# A Minibinder for a Flavobacteriaceae Cytoplasmic Protein, Side Chain by Side Chain

Let us begin with the surface that the binder covered. On our target, a cytoplasmic protein from Flavobacteriaceae, it was a mostly helical patch where hydrophobic side chains lay among lysines, acidic residues and an asparagine.

Target sequence: MLQDKQFLIDTAKMKMPYGKYKGVYLSDVPEAYIVWYKNHGFPKGKLGKMMGFVYELKLNGLEDILRKVRA

Starting binder: MTDKEIEALTNRQARILLKISRKKFRKLVRQVRKVLDIIPREGTDAALEELFELLGEAISVSQDIVGMERVREERRLGGPQ

Computed backbone of the complex, before any changes:
């Protein structure tokens, strides 16, 4: 439970640590880029879990929630 | 639901569950938006936890819907061939 709400906050504040969108909030990375990772495999560990969550939010038009939580 | 549970559904069961799941998903999204409106005013750990739980449930229901839609479409295309 505490990890769950911290995960939401962590995901909202997370920026890509490498690649084409290094330094860009996960919520702001283009959907096509996140979909590419979905199709080819998310990174292992916490980053991959956060990217998977962002993928699900984008699929449902909910990624703006991350921007609101961050603010 | 697991992939195995979804694949075991009859077409009628899937149709009924899709209707229920779509209604549940819309309700969960409304609840998410409602909690978001109070976070700036109440800013509590409980409100953030509720938001995360509602989002998790909404995503789980969304995954079930997508899975059932996929299986129904596959069955329709692979019908009396």
């Amino acid at each position: 439970m505490l990890q769950d709400k911290q995960f939401l906050i962590d995901t909202a504040k997370m920026k890509m640590p490498y690649g084409k969108y290094k330094g860009v909030y996960l919520s702001d990375v283009p959907e096509a880029y996140i979909v590419w990772y979905k199709n080819h495999g998310f990174p292992k560990g916490k980053l991959g879990k956060m990217m998977g969550f962002v993928y699900e939010l984008k699929l449902n038009g909910l990624e703006d929630i991350l921007r609101k939580v961050r603010a | 639901m697991t992939d195995k549970e979804i694949e075991a559904l009859t077409n009628r069961q899937a149709r009924i569950l899709l209707k229920i799941s779509r209604k549940k998903f819309r309700k969960l999204v409304r609840q998410v938006r409602k909690v978001l409106d109070i976070i700036p005013r109440e800013g509590t750990d409980a409100a953030l936890e509720e938001l995360f739980e509602l989002l998790g449930e909404a995503i789980s229901v969304s995954q079930d819907i997508v899975g059932m839609e996929r299986v129904r479409e596959e069955r329709r295309l692979g019908g009396p061939q």

All structures and outcomes here were computed, not measured, so real binding may differ.

The 81-residue binder met this patch with its second and third helices. We will compare each mutant with the incumbent, the best design up to that point.

## 1. L36G

Our first mutation, L36G in helix 2, was predicted to boost binding greatly. The leucine had rested against target Ile65 and Lys68, which glycine hardly reached. However, Lys68 now formed a salt bridge with binder Asp37 and met binder Pro40, while binder Arg33 gained a hydrogen bond to the backbone of target Gly61. Glycine usually destabilizes a helix, but removing bulk may have let its neighbors settle against the target. This mutant became the incumbent.

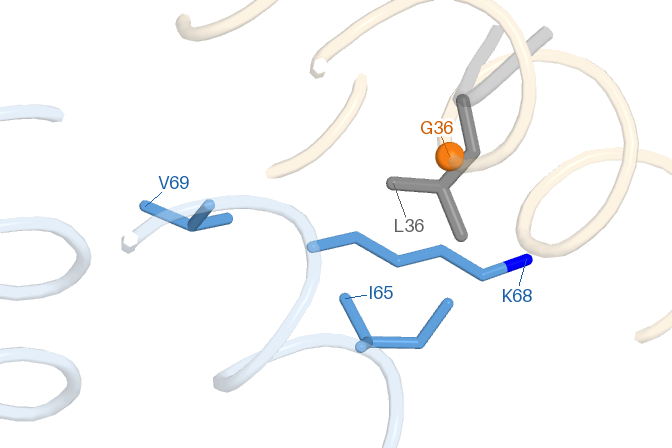
L36G, with the old side chain in gray, the new residue in orange, and target Ile65, Lys68 and Val69 in blue. The close-ups each come from a single predicted structure, whose polar contacts are dashed; only those that persist from model to model count as bonds in the text.

## 2. S62L

S62L, in helix 3, was far inferior by the score. Serine had hydrogen-bonded to target Asn60, whereas with leucine the binder could not be placed reliably. A larger side chain with no hydroxyl probably suited this polar spot poorly.

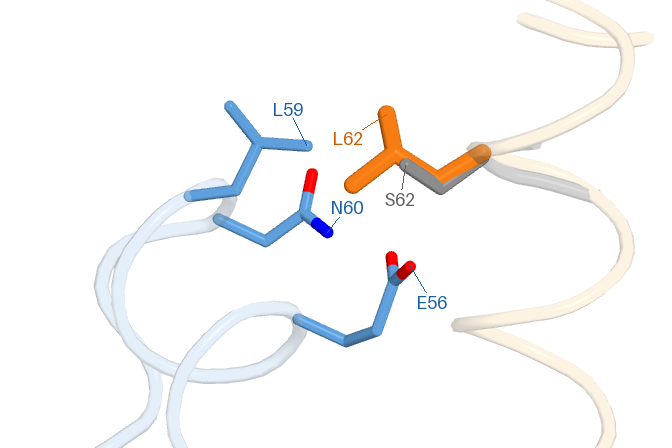
S62L, overlaid on the incumbent's pose, near target Glu56, Leu59 and Asn60.

## 3. D45E

Lengthening an acid in helix 3 with D45E was expected to reduce affinity. Both aspartate and glutamate lay against target Lys5 and formed a salt bridge with it, so the contacts did not explain the loss.

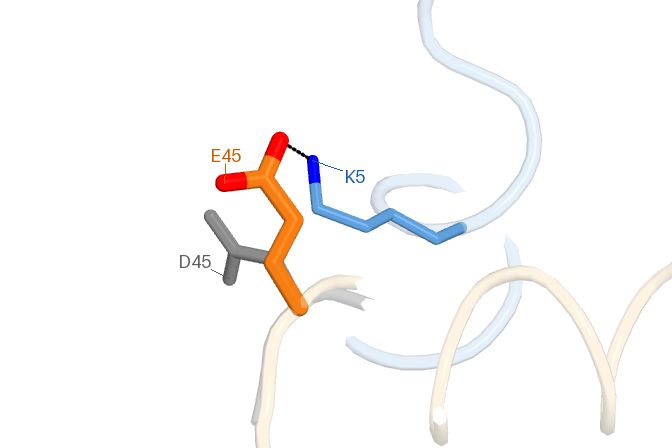
D45E beside target Lys5.

## 4. R33M, F52Y, L55V and I59L

Together, R33M, F52Y, L55V and I59L were predicted to diminish binding. In helix 2, uncharged methionine gave up the arginine's hydrogen bond to target Gly61 and its salt bridge with Asp64. The three new side chains in helix 3 kept their predecessors' partners, although binder Val32 and Leu51 lost contact with target Ile65. The missing polar bonds were a plausible cause, but we cannot single out one mutation.

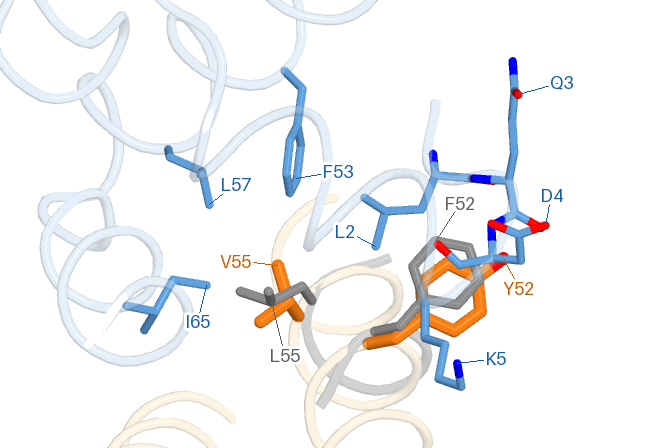
F52Y and L55V among target residues including Asp4, Lys5, Phe53 and Ile65.

## 5. D37L

With D37L in helix 2, the design was markedly inferior by the score. Aspartate had paired with target Lys68, while leucine found no lasting partner. Binder Pro40 also lost that lysine, and binder Arg33 lost its salt bridge to target Asp64. The charge pair may therefore have held this whole stretch of helix in position.

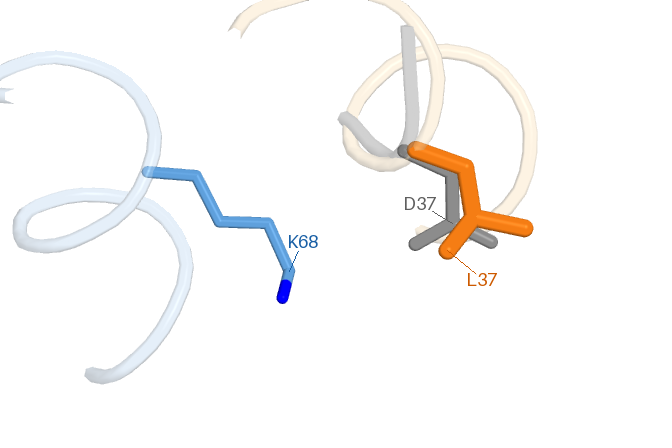
D37L next to target Lys68.

## 6. E49D

E49D shortened an acid in helix 3 and was expected to reduce affinity sharply. Glutamate had leaned on target Lys5, and aspartate actually gained a salt bridge there. Elsewhere, some hydrophobic contacts appeared, but binder Arg33 lost its pairing with target Asp64 and binder Leu48 left target Ile9. Perhaps the shorter side chain drew the binder into a less favorable position.

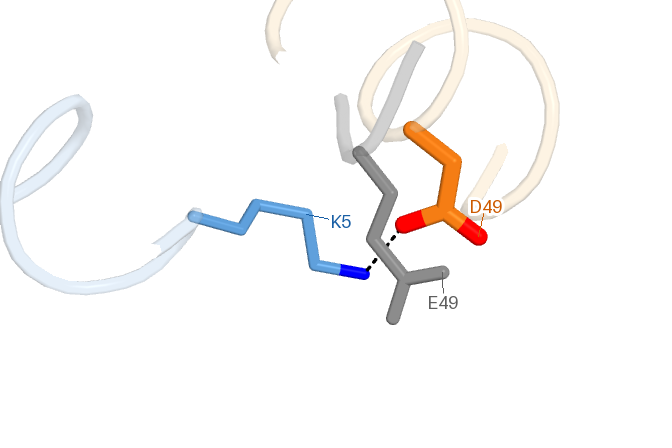
E49D alongside target Lys5.

## 7. D45W

Back at binder position 45, D45W was predicted to diminish binding substantially. Tryptophan spread over target Leu2, Lys5 and Ile9 but could not keep the aspartate's salt bridge. Since binder Glu49 picked up a bridge to Lys5, the trouble may have been the ring's bulk more than the missing charge.

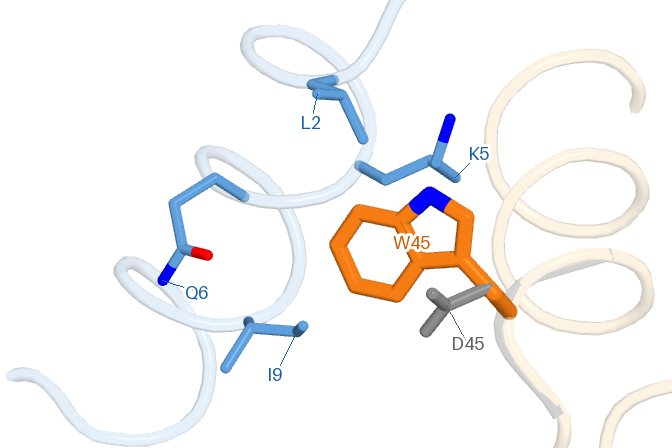
D45W with target Leu2, Lys5, Gln6 and Ile9.

## 8. R33E, D37I, D45S and L48F

The mutant combining R33E, D37I, D45S and L48F proved far inferior by the score. The first three mutations removed salt bridges to target Asp64, Lys68 and Lys5, respectively, while phenylalanine kept the leucine's partners. R33E also put a negative charge where a positive one had faced Asp64. I would suspect the helix 2 changes, though this mutant did not isolate them.

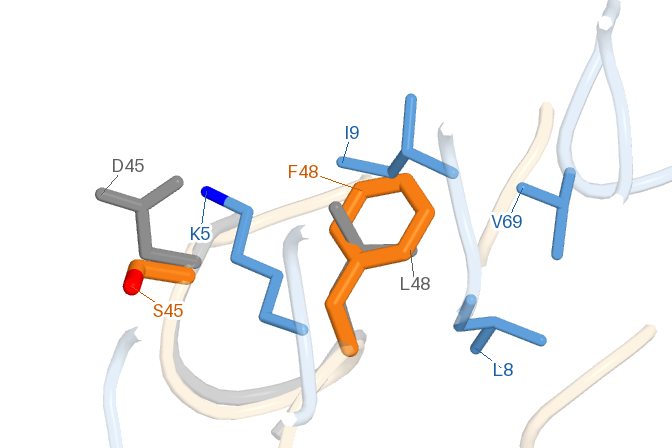
L48F and D45S near target Lys5, Leu8, Ile9 and Val69.

## 9. F25Y, E49I, F52K and I59F

As a group, F25Y, E49I, F52K and I59F were expected to reduce affinity. Binder Tyr25, in helix 2, turned a simple contact with target Asn60 into a hydrogen bond, and binder Phe59 reached further, to target Leu57 and Asn60. Against that, binder Ile49 only grazed target Lys5, and binder Lys52 left target Asp4, Lys5 and Leu8 for Leu2 and Phe53. Making the binder more positive near Lys5 may have outweighed the gains.

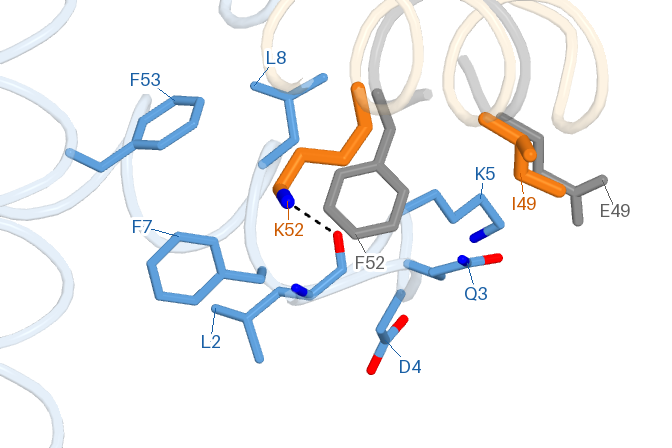
F52K and E49I amid target residues including Leu2, Asp4, Lys5, Leu8 and Phe53.

## 10. L55P

L55P was predicted to diminish binding severely. In the incumbent, this leucine touched target Phe53 from the middle of helix 3, but the mutant gave no trustworthy complex. Proline lacks the backbone hydrogen that a helix relies on, so it likely distorted this one.

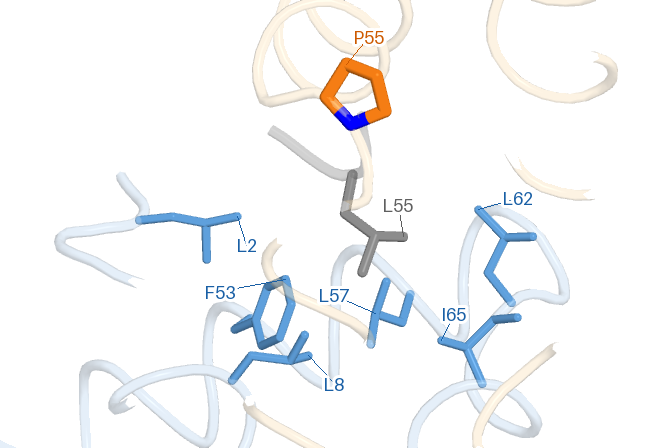
L55P, superimposed on the incumbent's pose, with target residues including Leu8, Phe53 and Ile65.

## 11. F25L, I39V, P40E and G79I

Next came F25L, I39V, P40E and G79I, a combination that was superior by the score. Binder Val39 settled against target Val69, which isoleucine had only brushed, and binder Glu40 took over the proline's contact with target Lys68. Binder Leu25 largely withdrew from target Asn60, and position 79, in a binder loop, still had no stable partner.

Meanwhile, binder Val29, Val32 and Arg33 closed around target Leu62, although the salt bridge to target Asp64 was lost. Helix 2 may have fitted better overall, but no single mutation can take the credit. All four passed into the new incumbent.

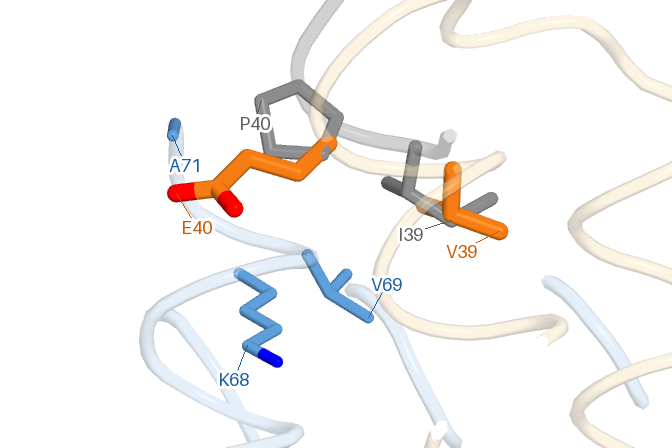
P40E and I39V beside target Lys68, Val69 and Ala71.

## 12. V39I, D45N, L55F and I59Y

V39I, D45N, L55F and I59Y were jointly expected to reduce affinity greatly. In the incumbent, these positions had met target Val69, Lys5, Leu8, and Phe53 with Glu56, respectively. The mutant's placement was too uncertain for us to read its contacts. Two new aromatic rings might have crowded the face of helix 3, but that remained a guess.

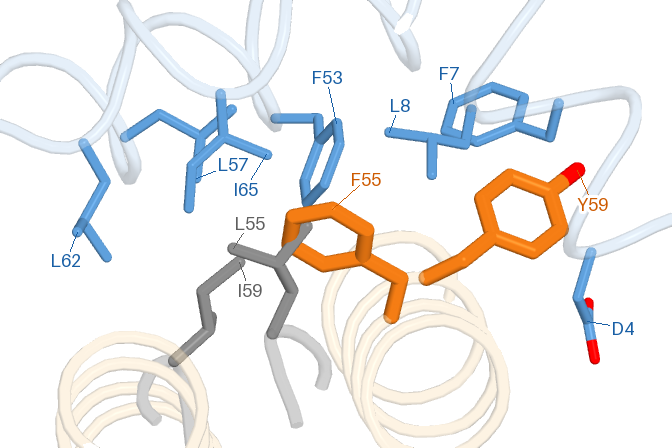
L55F and I59Y with target residues including Phe7, Leu8, Phe53 and Leu57.

## 13. F52A

Trimming a helix 3 side chain with F52A was predicted to boost binding. Phenylalanine had covered target Asp4 and Leu8, and alanine kept only Asp4. Yet binder Arg33 recovered its salt bridge with target Asp64, and binder Glu49 returned to target Lys5. Removing the ring seemingly gave both helices room to engage, and this mutant took over as the incumbent.

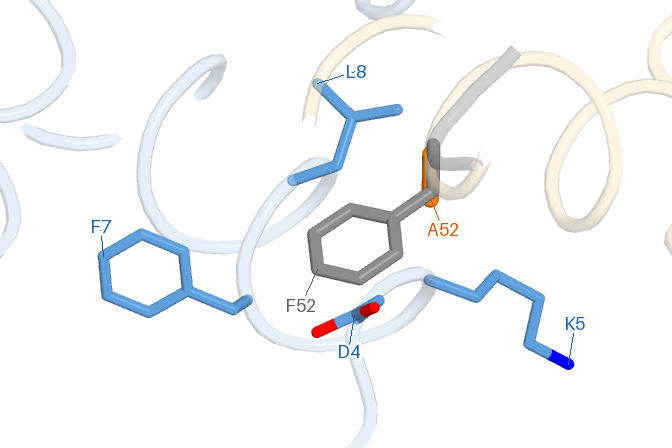
F52A facing target Asp4, Lys5, Phe7 and Leu8.

## 14. D45A

D45A left predicted binding essentially unchanged, so the incumbent kept its aspartate. Alanine gave up the salt bridge and scarcely touched target Lys5. Recall that glutamate and tryptophan had both fared poorly here, albeit in an earlier incumbent. Staying small apparently mattered more than carrying a charge.

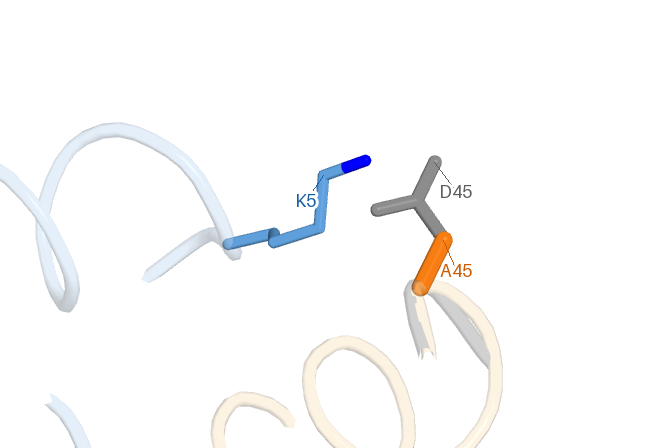
D45A near target Lys5.

## 15. L25Q, S62N, Q63N and V66L

The set L25Q, S62N, Q63N and V66L came out inferior by the score. Binder Gln25 gained a hydrogen bond to target Asn60, but binder Asn62 lost the one serine had made. Binder Asn63, shorter than glutamine, no longer bonded to target Glu56, and binder position 66 still only skimmed target Leu59. These polar contacts probably depended on side chain length, though the individual effects were not separated.

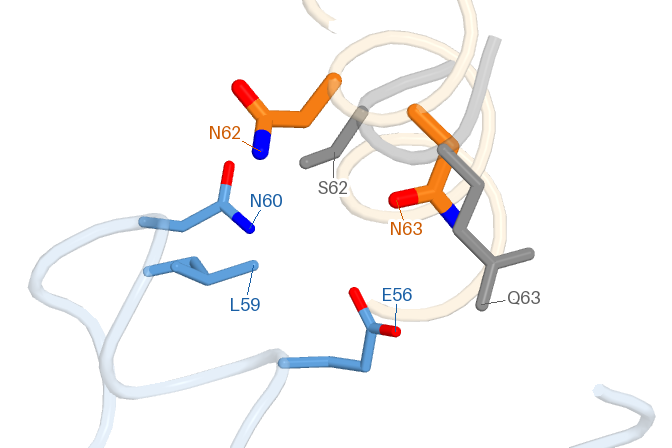
S62N and Q63N opposite target Glu56, Leu59 and Asn60.

## 16. L55W

L55W was expected to reduce affinity drastically. Leucine had nestled against target Leu8, and with tryptophan no dependable arrangement emerged. The large ring presumably did not fit between helix 3 and the target's hydrophobic surface.

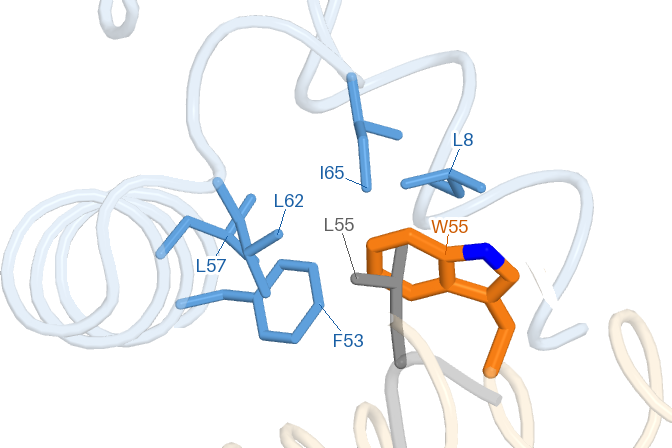
L55W, placed on the incumbent's pose, near target Leu8, Phe53, Leu57, Leu62 and Ile65.

## What this target wanted

The best design overall was mutant 13, which carried F25L, L36G, I39V, P40E, F52A and G79I. It was far superior to the start by the score, and its interface was predicted with confidence.

Final binder: MTDKEIEALTNRQARILLKISRKKLRKLVRQVRKVGDIVEREGTDAALEELAELLGEAISVSQDIVGMERVREERRLGIPQ

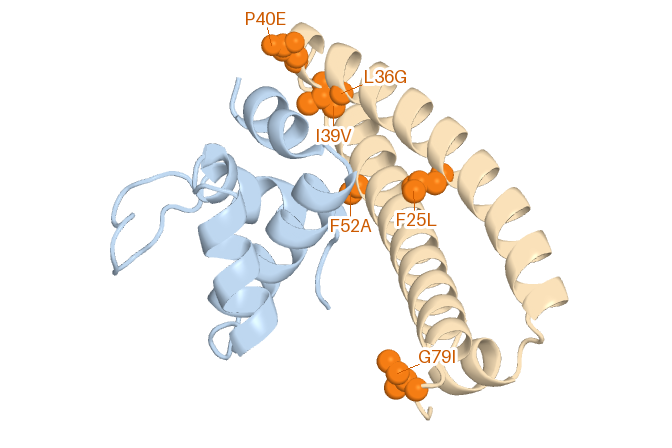
The final complex, with the target in pale blue, the binder in pale orange, and side chains that differ from the start as orange spheres.

So what should you take away? The predictions favored a hydrophobic center built from medium-sized aliphatic side chains. On helix 2, binder Val29, Val32 and Val39 covered target Leu62, Ile65 and Val69. On helix 3, binder Leu48 met target Lys5 and Val69, binder Leu51 and Leu55 met target Leu8, and binder Ile59 met target Phe53.

Around that center, they favored matched polar partners: binder Arg33 for target Gly61 and Asp64, binder Asp37 for target Lys68, and binder Glu49 for target Lys5. Further along helix 3, binder Ser62 and Gln63 supplied hydrogen bonds to target Asn60 and Glu56.

Finally, they favored leaving room, with glycine at binder position 36, alanine at 52 and a small residue at 45. They argued against leucine at binder positions 37 and 62, a shorter acid at 49, and proline or tryptophan at 55. On this surface, a smaller side chain sometimes improved predicted binding, apparently by letting its neighbors make their contacts.